# A minibinder against ribosomal protein uL15

The target is uL15, a protein of the large ribosomal subunit, from ray-finned fish (Actinopteri); the sequence used may cover only one domain. The site includes an exposed strand running through Cys87, Val88 and Leu89, with Glu77 and Lys81 on a nearby helix. It continues across Ile43, Ile66 and Lys68 to a loop spanning Lys36 to Ala41.

All structures and binding outcomes described here come from computation, and none has been measured.

Target sequence: MRHYHLKRNTLFCPTINLDKLWTLVSEQTRVNYSKKPDGPAPIIDVVRAGFFKVLGKGKLPKQPVIVKAKYFSRRAEEKIKGVGGACVLTA

Starting binder, 86 residues: SPAYYRILARMLMLQRRNPSEADIERLLSRMSYRALLIYASMMRDVLEGREHGGVRISFGSDESNRRVYRILLRYIARRRRGEVPQ

The predicted pose of the binder on its target:
Amino acid sequence: MRHYHLKRNTLFCPTINLDKLWTLVSEQTRVNYSKKPDGPAPIIDVVRAGFFKVLGKGKLPKQPVIVKAKYFSRRAEEKIKGVGGACVLTA
Amino acid sequence: SPAYYRILARMLMLQRRNPSEADIERLLSRMSYRALLIYASMMRDVLEGREHGGVRISFGSDESNRRVYRILLRYIARRRRGEVPQ
């Protein structure tokens, strides 16, 4: 059901869930980082991919990741930190 | 800056493995004095829930981060006194 009483473009906040997070990088990039257990965690900048907020639905692979976004849900933050990653909140 | 993201990425991988103090100091020994000061500033901001360089960074647990921060500050002091390699 559509709600016609709100202006949609004044509430622009594209979201992405954790289960889609790694689709923002190439599969070769993901595999290359997974083969380097002592290497640096990759940075995934969701804002450059067109998203503002990261939500907590789904599972992350158990590999550390640095995620840059404008907002994180509490569930997303907990899961990112749970795989040894970091949340970077950007303006 | 790109420098602290590189440091953050390495420390995240190390912290996942529950590192010994010696493991942490080995990483710190490869850092310039300026990089150590940047990392200390970042860790302080993380522990205080403050922005660092216009962004807020969240990782690890308070307990783990306080332990690393304590080790880092001691290492900076030793570096300043010339008690460890530059």

The binder's first helix lies across the site, with its Tyr5, Leu8 and Leu12 against the target's hydrophobic side chains. Binder residues 56 to 58 pair with the target's exposed strand. Substitutions are always in the binder, and each variant is compared with the baseline, the best design up to that point.

## The binder strand and its flanking loops

Changing Val55 to Tyr and Phe59 to Tyr makes predicted binding weaker. In the baseline, Val55 rests against the target's Val88, Leu89 and Thr90, and Phe59 against its Ala86. The variant cannot be placed reliably, so its contacts are unknown. Extra bulk at 55 or a hydroxyl at 59 may be poorly accommodated.

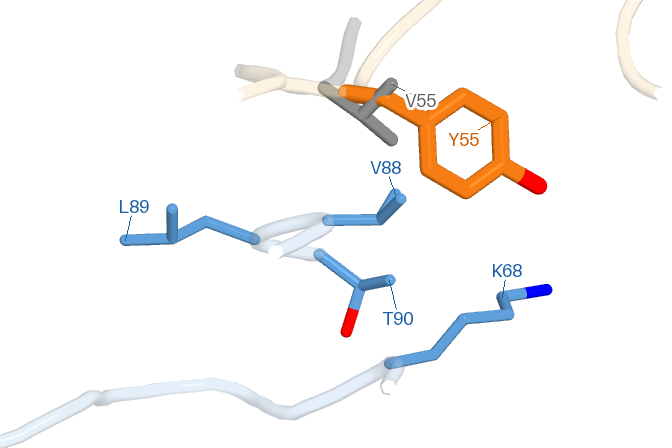
Val55 to Tyr beside target Lys68, Val88, Leu89 and Thr90, with the old side chain gray, the new one orange and the target's residues blue. Here and below, any dashes link polar atoms that lie close in one sampled model; the text goes by what most predictions agree on, which may be fewer bonds.

With Arg56 to Leu and Phe59 to Leu, predicted binding is essentially unchanged, and the baseline stays. Leu56 keeps the backbone hydrogen bond and packing with target Leu89, and Leu59 still meets target Ala86, though helix 1 loses some packing. Strand pairing uses main-chain atoms, which may explain why the arginine can go.

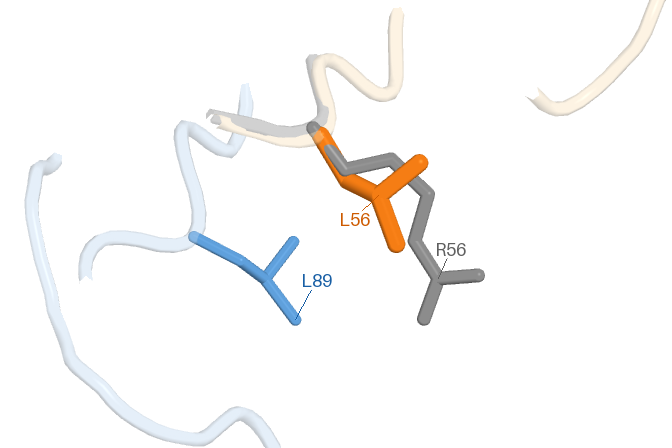
Arg56 to Leu next to target Leu89.

## The face of helix 1

The variant combining Tyr5 to Ser with Arg56 to Leu ranks far lower. No dependable pose emerges. Because Leu56 was tolerated in the previous pair, suspicion falls on position 5: serine is too small to cover the target's Ile43, Lys68 and Val88 as the tyrosine ring does.

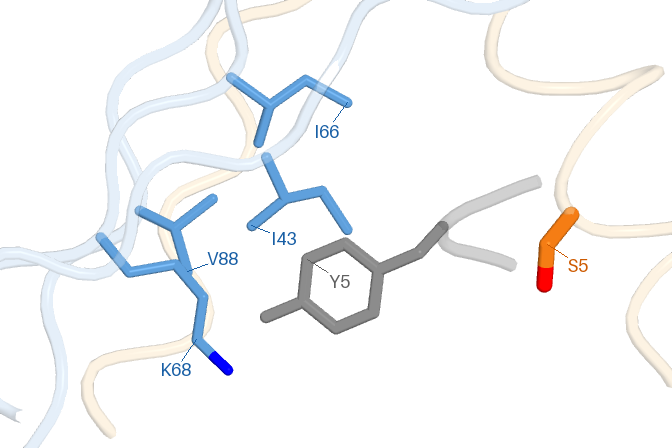
Tyr5 to Ser, with the variant overlaid on the earlier design's pose, near target Ile43, Ile66, Lys68 and Val88.

Arg10 to Gln together with Leu12 to Tyr underperforms badly in silico. The binder's position on the target becomes uncertain. In the baseline, Arg10 touches target Pro40, while Leu12 fits against target Ile66, Gly85 and Ala86. An aromatic ring could crowd that spot, although the two effects cannot be separated.

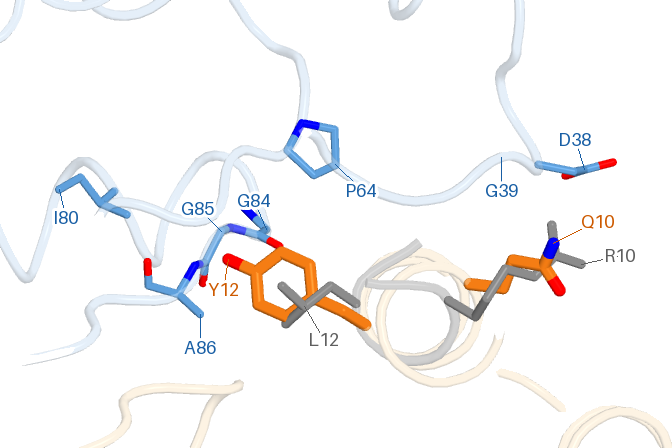
Leu12 to Tyr and Arg10 to Gln, overlaid on the earlier design's pose, near target Asp38, Gly39, Pro64 and Gly84 to Ala86.

## Around the target's Lys68 and Ile66

When Val46 to Met accompanies Val55 to Glu, predicted binding is improved, and both substitutions enter the baseline. Glu55 keeps valine's contacts with target Val88 and Thr90, gives up Leu89, and forms a salt bridge with target Lys68. Position 46, in helix 3, has no consistent target contact before or after. The new charge pair is a plausible contributor, but an indirect effect of methionine remains possible.

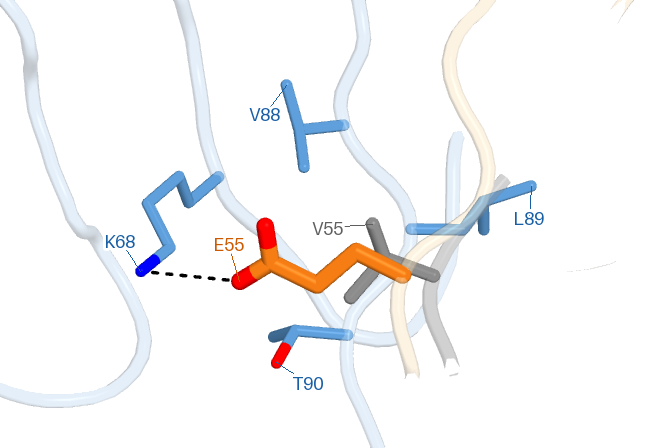
Val55 to Glu among target Lys68, Val88, Leu89 and Thr90.

Leu8 to Phe with Glu55 to Lys ranks far lower. Phe8 retains leucine's contact with target Ile66 and also reaches Ala86. Lys55 still touches target Val88 but loses Thr90 and the salt bridge. A positive charge near target Lys68 may be repelled, and the larger ring at 8 may carry its own cost.

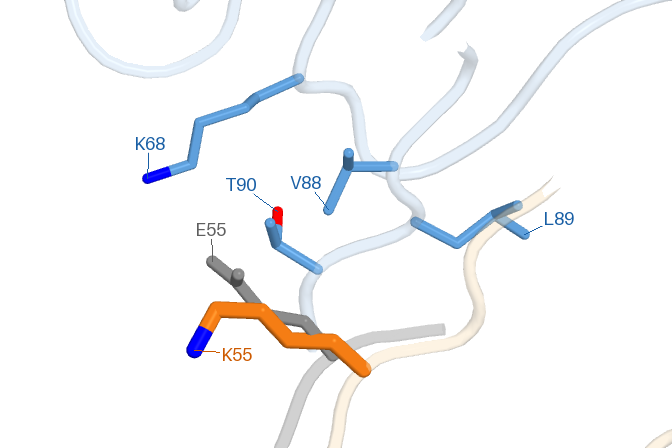
Glu55 to Lys near target Lys68, Val88, Leu89 and Thr90.

For Leu12 to Trp and Glu55 to Asn, predicted binding is much weaker. The complex is too uncertain for contacts to be read. Neutral asparagine cannot form a salt bridge, and tryptophan is far bulkier than the leucine beside target Ile66. As with tyrosine, a large ring at 12 coincides with the loss of a reliable pose, which suggests limited room.

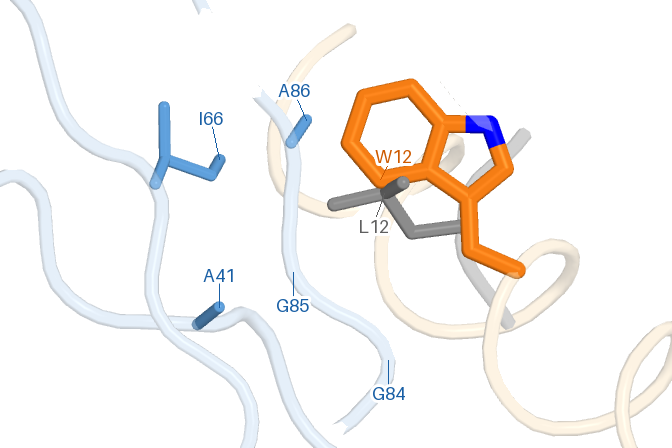
Leu12 to Trp beside target Ala41, Ile66, Gly84, Gly85 and Ala86.

## Helix 1 and the target's Lys36 to Ala41 loop

The variant carrying Met13 to Arg and Ala35 to Asp ranks far higher and becomes the baseline. Met13 had been only grazing target Asp38 and Gly39. Arg13 hydrogen bonds to the backbone of target Tyr33, Lys36 and Gly39, and lies against Tyr33, Pro37, Ala41 and Pro64. Binder Ala9 also gains a backbone hydrogen bond to target Ala41.

Arginine suits such a loop because its long chain ends in a group that can donate hydrogen bonds to several carbonyls at once. Position 35 stays off the interface, so Arg13 is the likelier cause, though it is not tested alone.

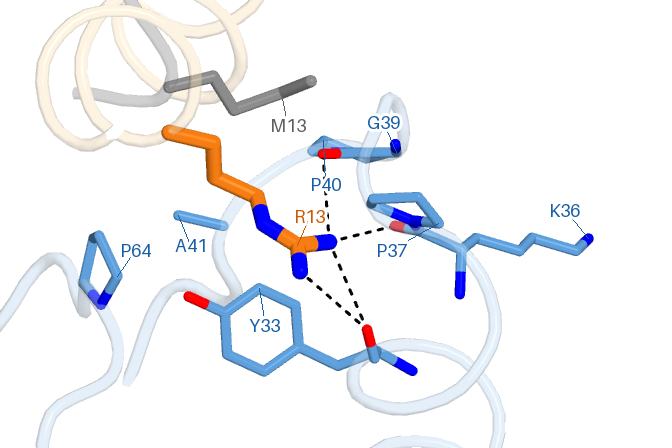
Met13 to Arg, with the old binder overlaid on the new pose, among target Tyr33, Lys36, Pro37, Gly39, Ala41 and Pro64.

Tyr5 to Leu plus Ala9 to Glu is far inferior by the score. Leu5 holds on to target Ile43 but no longer reaches Ile66 or Lys68. Glu9 keeps target Pro40 while losing both packing and the backbone hydrogen bond with Ala41, and binder Arg13 loses part of its hold on the loop. A smaller residue at 5 and a larger, charged one at 9 may each unseat the helix.

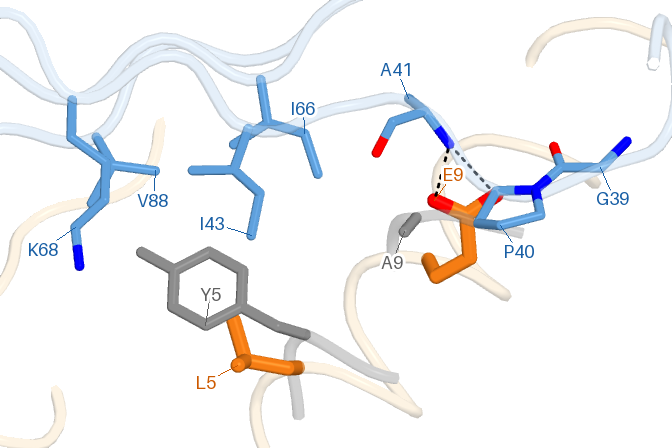
Ala9 to Glu and Tyr5 to Leu near target Pro40, Ala41, Ile43, Ile66 and Lys68.

Predicted binding is sharply reduced by Tyr4 to Glu with Arg13 to Gln. Neither residue at 4 steadily touches the target. Gln13 hydrogen bonds to the backbone of target Asp38 and touches Gly39, but arginine's wider network is gone, as are binder Ala9's contacts with target Ala41. Glutamine probably lacks the reach and donor capacity to replace it.

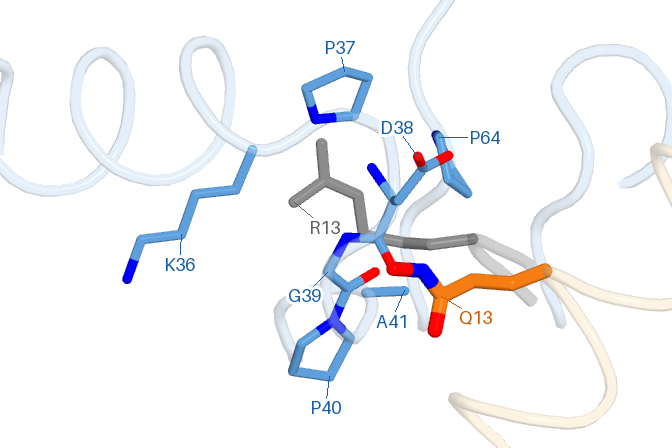
Arg13 to Gln beside the target's Lys36 to Ala41 loop and Pro64.

Pairing Ala9 to Asp with Glu55 to Ala gives a design that ranks lower. Asp9 still meets target Pro40 and hydrogen bonds to the backbone of Ala41, but no longer packs against that residue. Ala55 loses the salt bridge and only brushes the target strand. Binder Tyr5 gains a hydrogen bond to target Lys68 while losing Ile66. Either substitution could account for the decline.

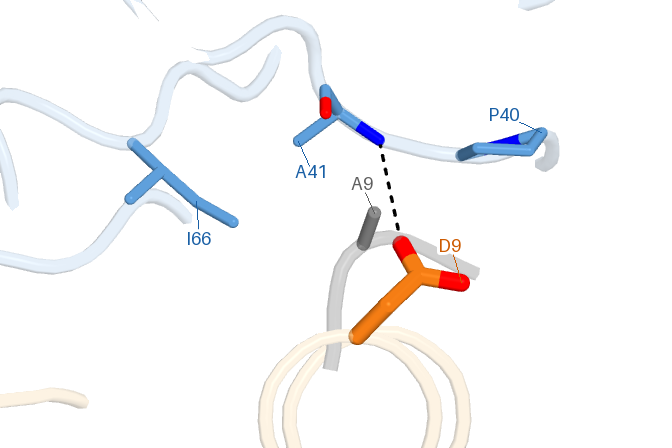
Ala9 to Asp near target Pro40, Ala41 and Ile66.

## The strand edge and the helix contacts

Gly54 to Leu and Arg56 to Phe together underperform by a wide margin in silico. The variant has no trustworthy pose. Gly54 makes only glancing contact with target Leu89 and Ala91, but glycine allows backbone shapes that leucine disfavors. Losing that freedom, or adding a ring at 56, could disturb the pairing with target Leu89.

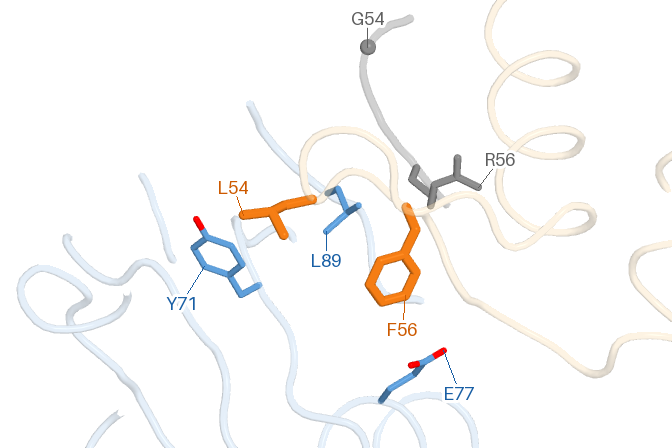
Arg56 to Phe and Gly54 to Leu near target Tyr71, Glu77 and Leu89.

With Arg10 to Asn and Arg13 to Tyr, predicted binding is much weaker. Asn10 lets go of target Pro40. Tyr13 rests against target Asp38 without any of arginine's hydrogen bonds, and binder Ala9 loses its backbone bond to target Ala41. Size alone appears insufficient at 13, although the change at 10 may share responsibility.

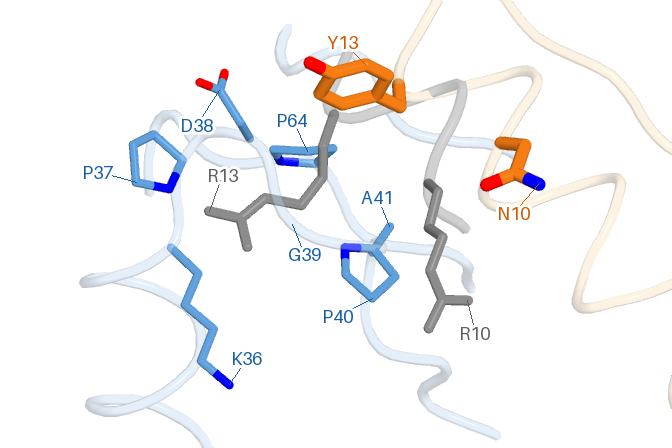
Arg13 to Tyr and Arg10 to Asn along the target's Lys36 to Ala41 loop and Pro64.

The combination of Arg16 to Ala and Ile57 to Phe outperforms the baseline in silico and replaces it. Arg16 had lain against target Pro64 and Val83, whereas Ala16 scarcely reaches Pro64. Phe57 contacts target Val88 as isoleucine did, and binder Glu55 adds a hydrogen bond to target Thr90. These contacts do not clearly explain the gain or assign it to either substitution.

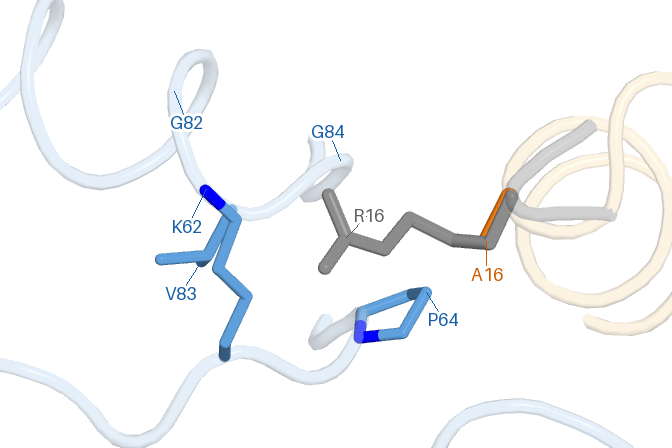
Arg16 to Ala near target Lys62, Pro64, Gly82, Val83 and Gly84.

Arg13 to Thr with Ser58 to Tyr ranks far lower. In the current baseline, Arg13 hydrogen bonds to the backbone of target Lys36, Pro37 and Gly39; the short threonine hardly reaches that loop. Tyr58 keeps the backbone pairing with target Cys87 and touches Leu89, but loses serine's hydrogen bonds to target Glu77 and Lys81. Both polar anchors go at once, so their separate costs are unknown.

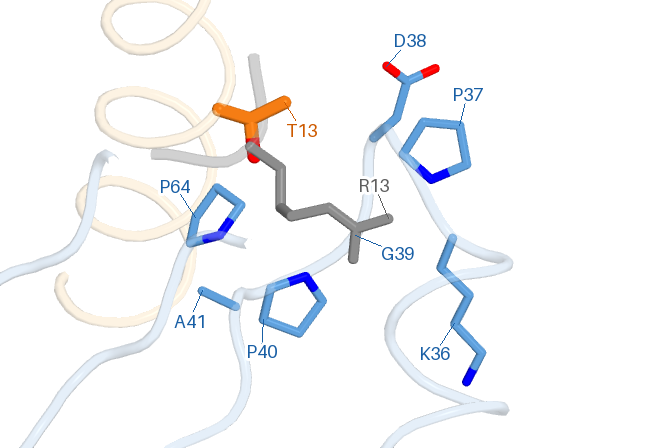
Arg13 to Thr beside the target's Lys36 to Ala41 loop and Pro64.

After Ala9 to Gly and Glu55 to Ser, predicted binding is about the same, and the baseline is kept. Gly9 preserves the backbone hydrogen bond to target Ala41 without alanine's packing. Ser55 loses the bonds to target Lys68 and Thr90, while binder Arg13 gains one to the backbone of target Tyr33. The salt bridge thus appears dispensable here, unless other changes compensate for it.

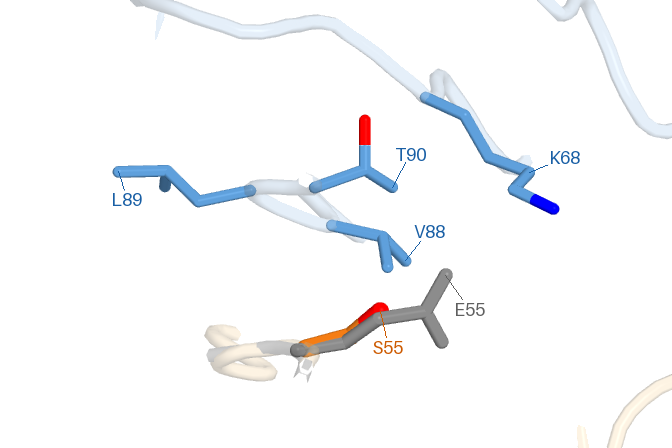
Glu55 to Ser near target Lys68, Val88, Leu89 and Thr90.

## The complete interface

The best design carries Met13 to Arg, Arg16 to Ala, Ala35 to Asp, Val46 to Met, Val55 to Glu and Ile57 to Phe. It ranks far higher than the start, and its interface is predicted with confidence.

Final binder: SPAYYRILARMLRLQARNPSEADIERLLSRMSYRDLLIYASMMRDMLEGREHGGERFSFGSDESNRRVYRILLRYIARRRRGEVPQ

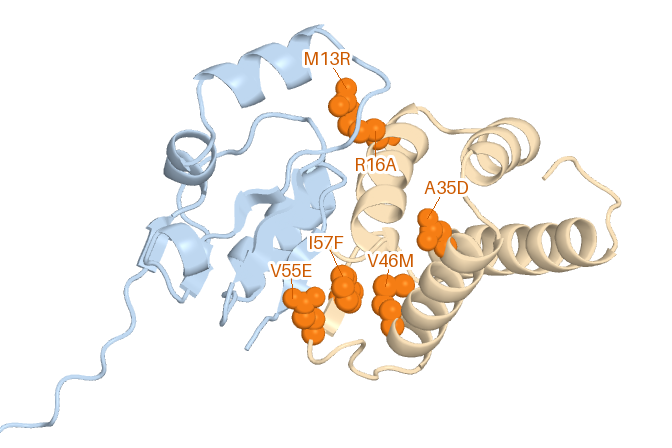
The whole final complex, with the target pale blue, the binder pale orange and side chains that differ from the start shown as orange spheres.

The predictions favor a binder that grips the target's Lys36 to Ala41 loop while pairing with its exposed strand. Because substitutions came in pairs, the preferences at individual positions are inferences.

On helix 1, the clearest preference is arginine at 13, donating hydrogen bonds to the loop's backbone; variants with glutamine, tyrosine or threonine there all rank far lower. Tyrosine at 5 and leucines at 8 and 12 cover the hydrophobic surface around target Ile66. Position 9 is best kept small and uncharged beside target Ala41, while 16 needs no long side chain.

Along the strand, the predictions favor backbone pairing from binder positions 56 and 58 to target Leu89 and Cys87, with Ser58 reaching target Glu77 and Lys81. Hydrophobic residues suit 57 and 59, against target Val88 and Ala86. Glutamate at 55 complements target Lys68, although serine is tolerated alongside Gly9. The changes to avoid are losing Arg13, shrinking Tyr5, placing large rings at 12, acids at 9 or lysine at 55, and adding bulk at 54 and 56 together.